# Mutating a minibinder against an Hpt domain-containing protein

The target is an Hpt domain-containing protein from *Phaeodactylibacter* sp., or possibly one domain of it.

Target sequence: MQHRYIQLDYLEKMAGGDPKTRREMLQMLAEELEKSGARLKTLREEQNQQELQWLCHHLKSTLSFVGNEQLAKTNKGLEQLLQQKTDFEPLIPLLFQIENLITKALQELLRELKRN

Starting binder: MTPEERARIERRRALALAGLRYVLRQAGGDDEADIREDAREFVEAARVYLRNPDDPDLEDPFFREALRWVLEDHPDLAPEDLRALVRQ

Backbone model:
Amino acid sequence: MQHRYIQLDYLEKMAGGDPKTRREMLQMLAEELEKSGARLKTLREEQNQQELQWLCHHLKSTLSFVGNEQLAKTNKGLEQLLQQKTDFEPLIPLLFQIENLITKALQELLRELKRN
Amino acid sequence: MTPEERARIERRRALALAGLRYVLRQAGGDDEADIREDAREFVEAARVYLRNPDDPDLEDPFFREALRWVLEDHPDLAPEDLRALVRQ
């Protein structure tokens, strides 16, 4: 079945064809993606640009396992703006876009976990 | 499945999970002591995996980048053989 918001080829490659490893990696990814989404919302509400920059930098690996190209592109664009010490207002649409895409990707990860 | 094949699968599993946990939990804002413990577990899994001649080469950029993070943030945990791997 094809997903709209995740692409698991990379995760499956890293699992090495072992179904138990695949399931544990999916569970870990879903848990950390949920935590990252909640942290993005908190940092957006606090307008904490320094912690947002740190978070976007470290999300790269998480998002490569999610496999959503738009999410990865938006995160890269957001990280670049944070490095330029941009005013906060231009970040808000990108933050909402990332948070929305994370929510949709997480829903598909959780549905994948239920199919076991 | 032979015991040797089972052991190889378990080493790869331990490495993949430890590496993923270390890298992912940094993004989640977890406590520094927990992240350091994750780094320790990842380094140990990597040492066990890389020292076994029957294991496939670990060429994926994910593991090299994760090891680089260990060198930057927890340099006392990275033995010389792992430092050499990251320099490549």
């Amino acid at each position: 079945m094809q997903h709209r918001y995740i692409q698991l080829d990379y995760l499956e490659k890293m699992a090495g064809g072992d179904p138990k490893t695949r399931r544990e990696m999916l569970q870990m990814l879903a848990e950390e993606l949920e935590k990252s989404g909640a942290r993005l919302k908190t940092l957006r509400e606090e307008q904490n640009q320094q912690e947002l920059q740190w978070l976007c930098h470290h999300l790269k690996s998480t998002l490569s396992f999610v496999g959503n190209e738009q999410l990865a592109k938006t995160n890269k664009g957001l990280e670049q703006l944070l490095q330029q010490k941009t005013d906060f207002e231009p970040l808000i649409p990108l933050l909402f876009q990332i948070e929305n895409l994370i929510t949709k990707a997480l829903q598909e990860l959780l549905r994948e976990l239920k199919r076991n | 499945m032979t015991p040797e094949e089972r052991a190889r699968i378990e080493r790869r599993r331990a490495l993949a999970l430890a590496g993923l946990r270390y890298v992912l939990r940094q993004a989640g804002g977890d406590d520094e002591a927990d992240i350091r413990e994750d780094a320790r577990e990842f380094v140990e899994a990597a040492r066990v995996y890389l020292r076994n001649p029957d294991d496939p080469d670990l060429e994926d950029p994910f593991f090299r980048e994760a090891l680089r993070w260990v060198l930057e943030d927890h340099p006392d945990l990275a033995p010389e053989d792992l430092r050499a791997l990251v320099r490549q």

All structures here are predicted, and every outcome comes from comparing computed interface scores, not from measurement.

## R13E

Q: Binder R13, in helix 1, touches target T21 and the like-charged K20, and forms a salt bridge with E24. What does reversing its charge do?

A: Predicted affinity falls. Glutamate gives up the salt bridge and sits beside target D18, which probably repels it.

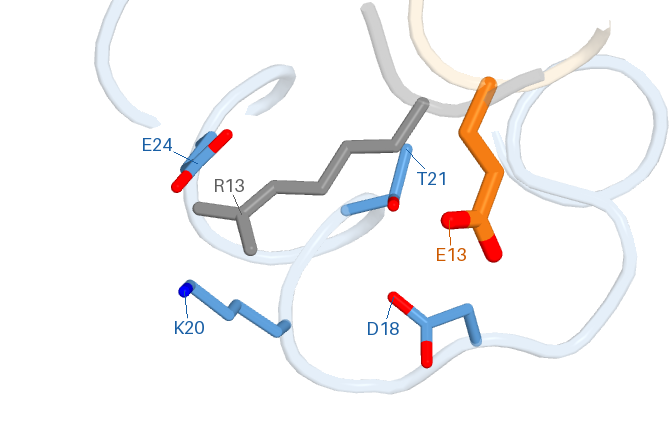
R13E with target D18, K20, T21 and E24 (old side chain gray, new one orange, target residues blue). Throughout, dashed lines are the polar contacts of just the one model drawn; the description keeps to bonds found in a majority of the models.

## G28Q+F62Y

Q: Binder G28, in helix 1, grazes target E32, K35, S36 and R39; binder F62, in helix 3, rests on target M14 and F65. How do glutamine and tyrosine compare?

A: The mutant ranks worse. Glutamine hydrogen-bonds to target E32, while tyrosine trades target F65 for Y10 and K13. Binder D30 loses its salt bridge to target K35. Either mutation could be responsible.

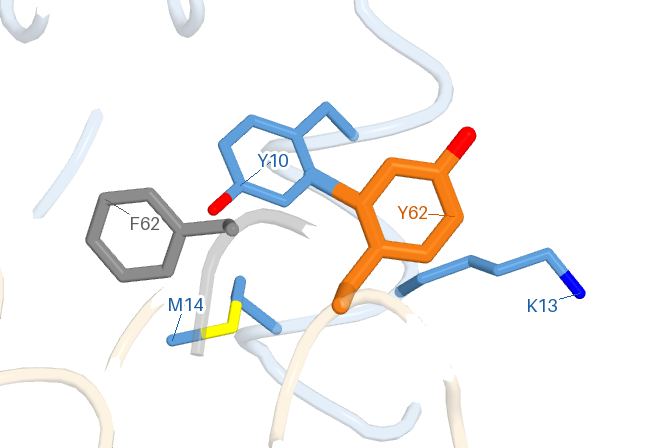
F62Y with target Y10, K13 and M14, the old binder overlaid on the new pose.

## G28A

Q: What if the lightly engaged binder G28 becomes alanine instead?

A: Predicted affinity rises, and G28A is carried forward. Alanine settles against target E32 and K35. Its methyl group likely fills a small gap and may also steady the helix.

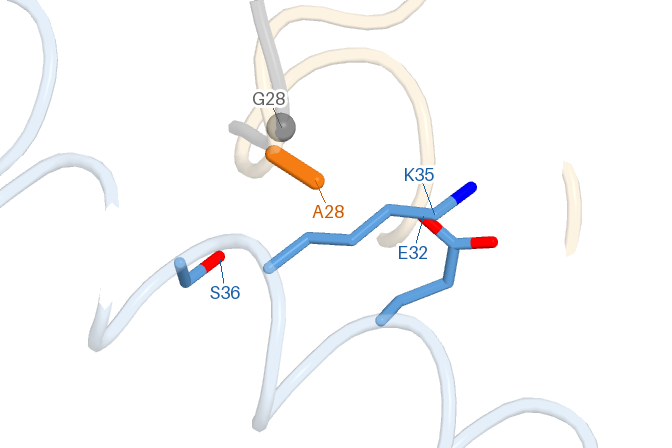
G28A with target E32, K35 and S36.

## E65K

Q: Binder E65, in helix 3, hydrogen-bonds to target S61. How does lysine fare there?

A: It is inferior by the score to the best design so far. The hydrogen bond persists, but binder Q26 loses target W54 and H58, and binder A27 loses target L59. The local contacts do not explain these losses.

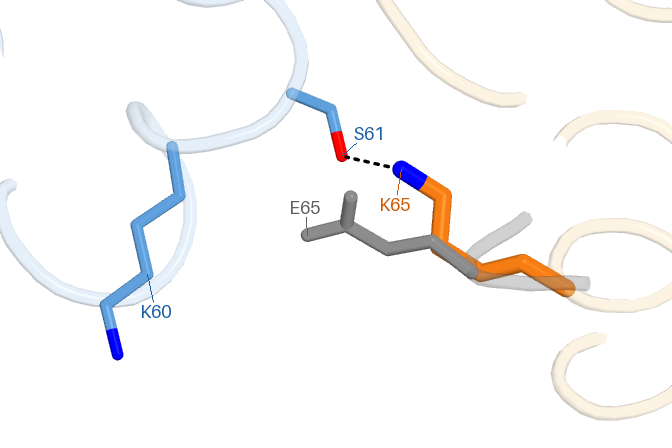
E65K beside target K60 and S61.

## R25Y

Q: Binder R25, in helix 1, lies against target E32. What happens with tyrosine?

A: Computed binding goes down sharply. Tyrosine only brushes target E32, and binder A28 loses target E32 and K35. The rigid ring may keep this stretch of helix from seating closely.

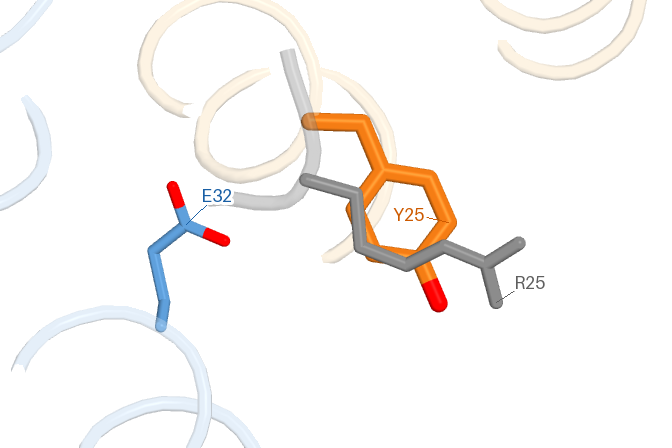
R25Y near target E32.

## L17D

Q: Binder L17, in helix 1, sits among target T21, E24, M25 and M28. What does aspartate do here?

A: The mutant ranks far worse, and its position on the target cannot be predicted reliably. A negative charge probably suits neither the oily methionines nor the acidic target E24.

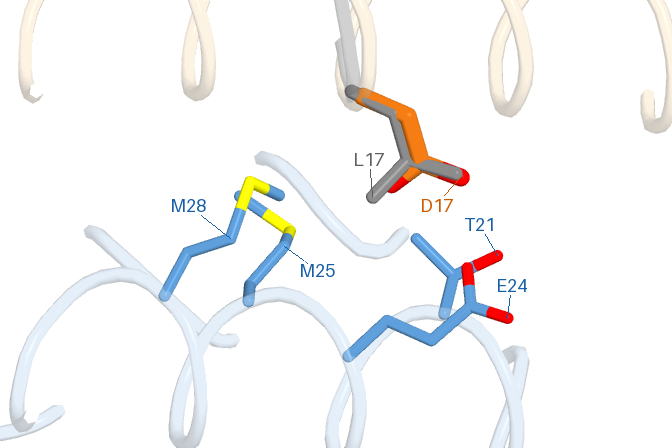
L17D overlaid on the earlier design's pose, with target T21, E24, M25 and M28.

## Q26N

Q: Binder Q26, in helix 1, contacts target W54 and H58, hydrogen-bonding to the latter. What follows from shortening it to asparagine?

A: A much weaker binder is expected. Asparagine hardly reaches either ring, and binder A27 and A28 also lose contacts. A side chain both short and polar seems to cover this aromatic patch poorly.

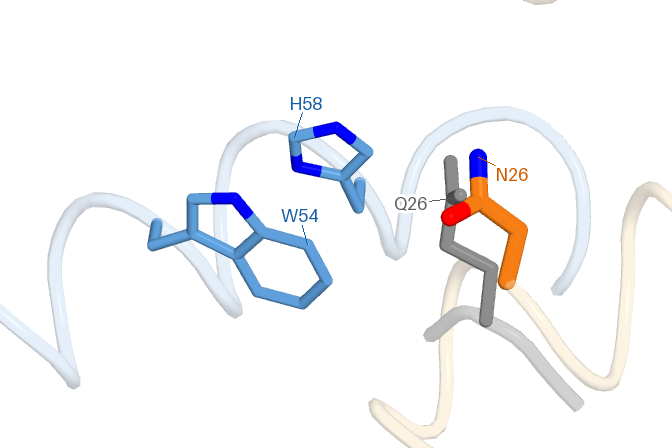
Q26N with target W54 and H58.

## L20Y

Q: Binder L20, in helix 1, nestles against target M25, M28 and F65. How does tyrosine compare?

A: Computed binding goes up, so L20Y joins G28A. Tyrosine keeps those partners and hydrogen-bonds to the backbone of target M25. The gain plausibly comes from adding a polar anchor without sacrificing hydrophobic contact.

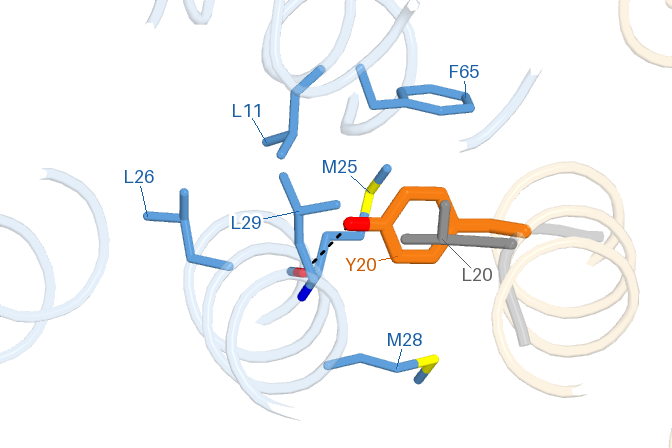
L20Y among target M25, M28, L29 and F65.

## A27D

Q: Binder A27, in helix 1, touches target H58 and L59, and its backbone hydrogen-bonds to target R39. What if it becomes aspartate?

A: Predicted affinity falls steeply. Aspartate gains hydrogen bonds to target T62, but binder V23, R25 and Q26 lose contacts. Those bonds probably cannot repay the cost of squeezing a charge into a tight site.

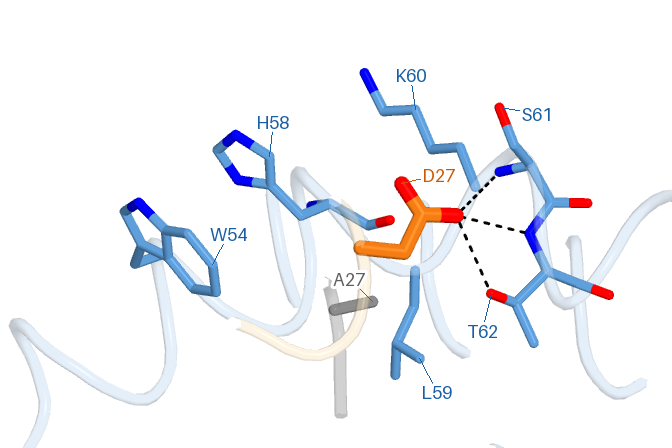
A27D with target H58, L59 and T62.

## R12Q+Q26L

Q: In helix 1, binder R12 skims target M14, while binder Q26 meets target W54 and H58. What do glutamine at 12 and leucine at 26 do together?

A: The mutant ranks better and becomes the best design so far. Glutamine has no consistent target partner, leucine keeps both rings, and binder D73 gains contact with target H58. A nonpolar side chain may suit those rings, but neither mutation is tested alone.

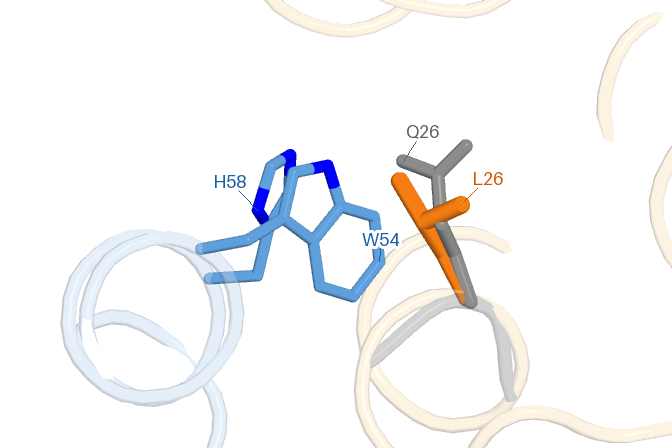
Q26L beside target W54 and H58.

## A27M

Q: Binder A27 still sits against target H58 and L59. How does methionine fare in its place?

A: It is far inferior by the score. Methionine also reaches target L55, but binder V23 loses target S61, binder L26 loses target H58, and binder D60 loses its salt bridge to target K13. Together with A27D, this suggests there is little room beyond a methyl group.

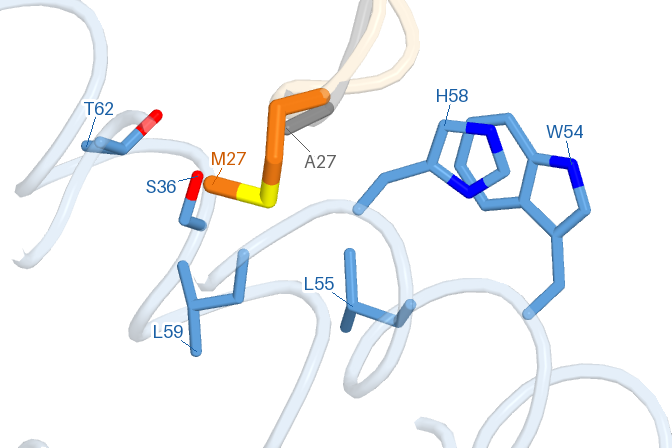
A27M among target W54, L55, H58 and L59.

## V23T

Q: Binder V23, in helix 1, leans on target S61. What does the similarly shaped threonine do?

A: Predicted affinity is about unchanged, and valine stays. Threonine adds a hydrogen bond to target S61, which perhaps only compensates for removing its hydroxyl from water.

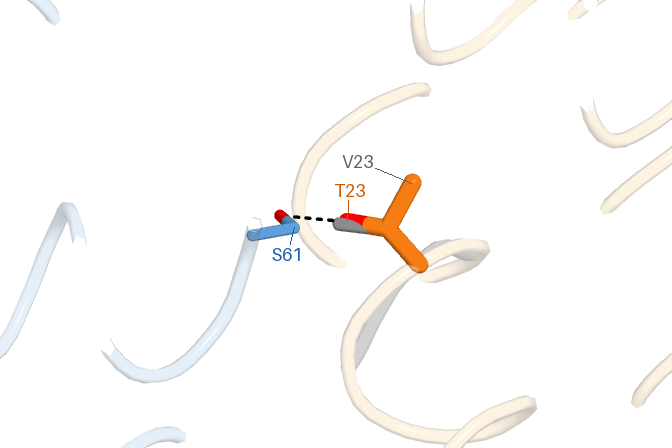
V23T next to target S61.

## F63W

Q: Binder F63, in helix 3, contacts target M14. What comes of enlarging it to tryptophan?

A: The mutant is expected to be a weaker binder. Tryptophan finds no partner beyond target M14. Binder L17 gains target T21 while binder D73 loses target H58, so the larger ring may shift the binder's fit.

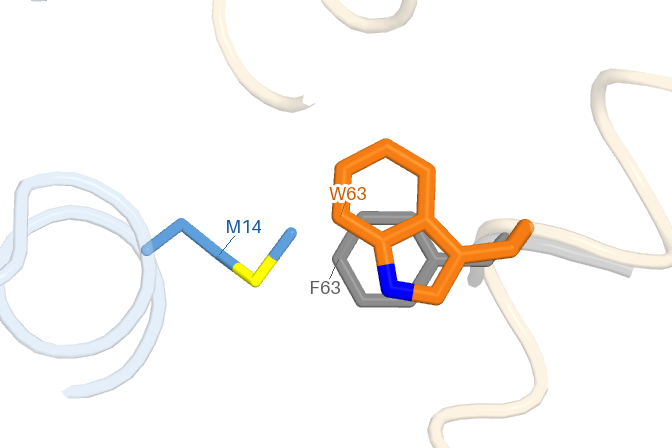
F63W with target M14.

## V23T+W69F

Q: Binder V23 touches target S61, and binder W69, in helix 3, touches target H58 and S61. What if they become threonine and phenylalanine?

A: The mutant ranks about level and is not adopted. Threonine stays on target S61, while phenylalanine meets target H57 and H58. Either aromatic ring appears adequate here.

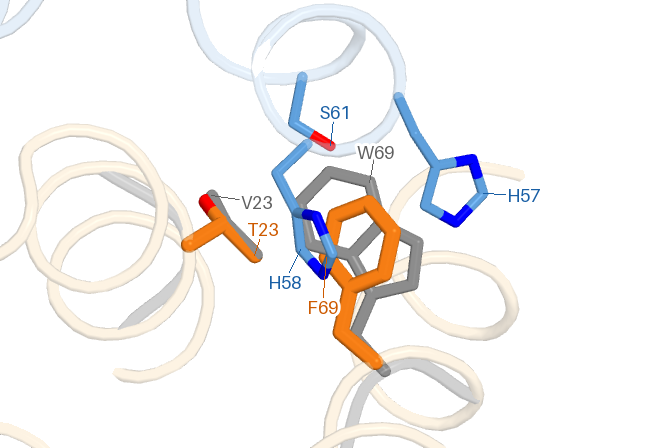
V23T+W69F with target H57, H58 and S61.

## Y20W

Q: Binder Y20 contacts target M25, M28 and F65 and hydrogen-bonds to the M25 backbone. How does tryptophan compare?

A: Computed binding drops substantially. Tryptophan adds target L29 but lacks the backbone hydrogen bond, and binder V23 loses target S61. Both the missing hydroxyl and the extra bulk likely matter.

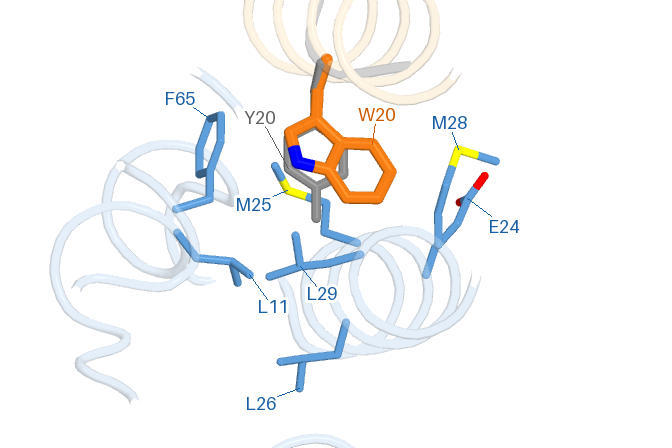
Y20W among target M25, M28, L29 and F65.

## L24K+A28Q

Q: In helix 1, binder L24 lies among target M28, L29, E32 and T62, and binder A28 touches target E32 and K35. What do lysine and glutamine do?

A: The mutant ranks far worse. Lysine abandons leucine's partners for a salt bridge with target E31, glutamine makes only faint contact, and binder Y20 loses its hold on target M25. Losing a central hydrophobic residue is a plausible cause, though the mutations' effects cannot be separated.

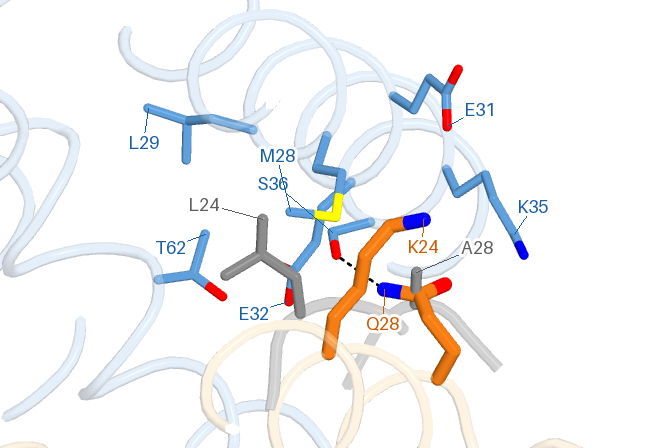
L24K+A28Q with target M28, L29, E31, E32, K35 and T62.

## R25L

Q: Binder R25 still rests against target E32. What happens with leucine?

A: Computed binding holds roughly steady, and arginine stays. Leucine touches target M28 and E32, while binder D73 loses target H58. Given the R25Y result, shape seems to matter more here than charge.

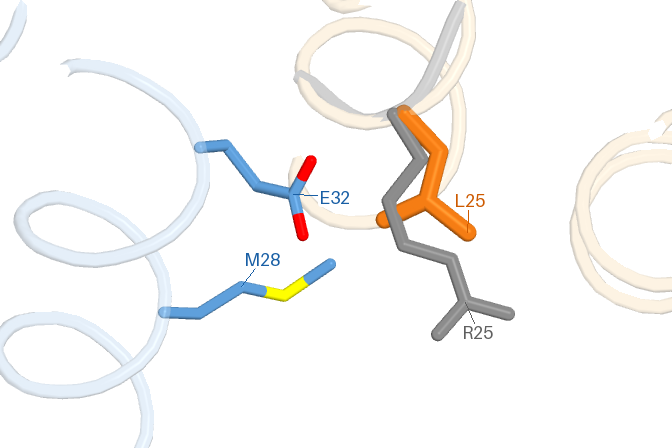
R25L beside target M28 and E32.

## R12Q+L20Y+Q26L+G28A

These mutations together make the best design overall. It ranks far better than the start, and its interface is predicted with confidence.

Final binder: MTPEERARIERQRALALAGYRYVLRLAAGDDEADIREDAREFVEAARVYLRNPDDPDLEDPFFREALRWVLEDHPDLAPEDLRALVRQ

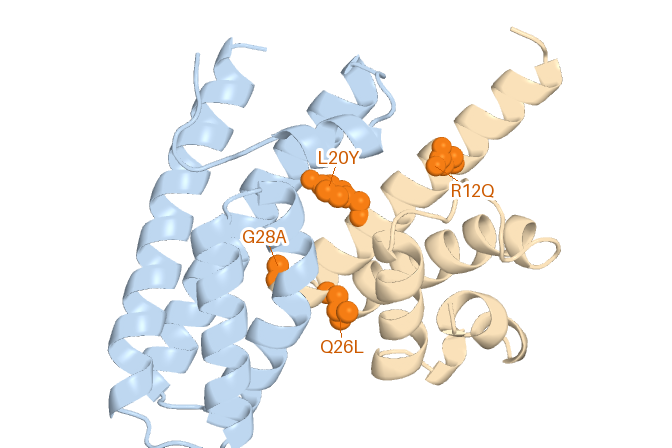
The final complex, with the target pale blue, the binder pale orange and the mutated side chains as orange spheres.

## What this target wants from a binder

The predictions favor a largely hydrophobic face on binder helix 1, with L17, Y20 and L24 covering target M25, M28, L29 and F65. Tyrosine ranks above leucine and tryptophan at binder position 20, probably because it both fits and hydrogen-bonds to the target backbone. Further along the binder, alanine is favored at 27 and 28, and leucine at 26, tested only alongside R12Q, covers target W54 and H58.

The modelled interface also keeps binder F62 and F63 on target M14, binder W69 on target H58 and S61, and salt bridges from binder R21, D30 and D60 to target E24, K35 and K13, respectively. Binder positions 23, 25 and 69 tolerate some change.

On the binder, the predictions argue against acidic residues at 13, 17 and 27, methionine at 27, tryptophan at 20 or 63, tyrosine at 25, asparagine at 26 and lysine at 65. Lysine at 24, glutamine at 28 and tyrosine at 62 are suspect, though seen only in double mutants. A new hydrogen bond or salt bridge does not appear worth disturbing the close fit around it.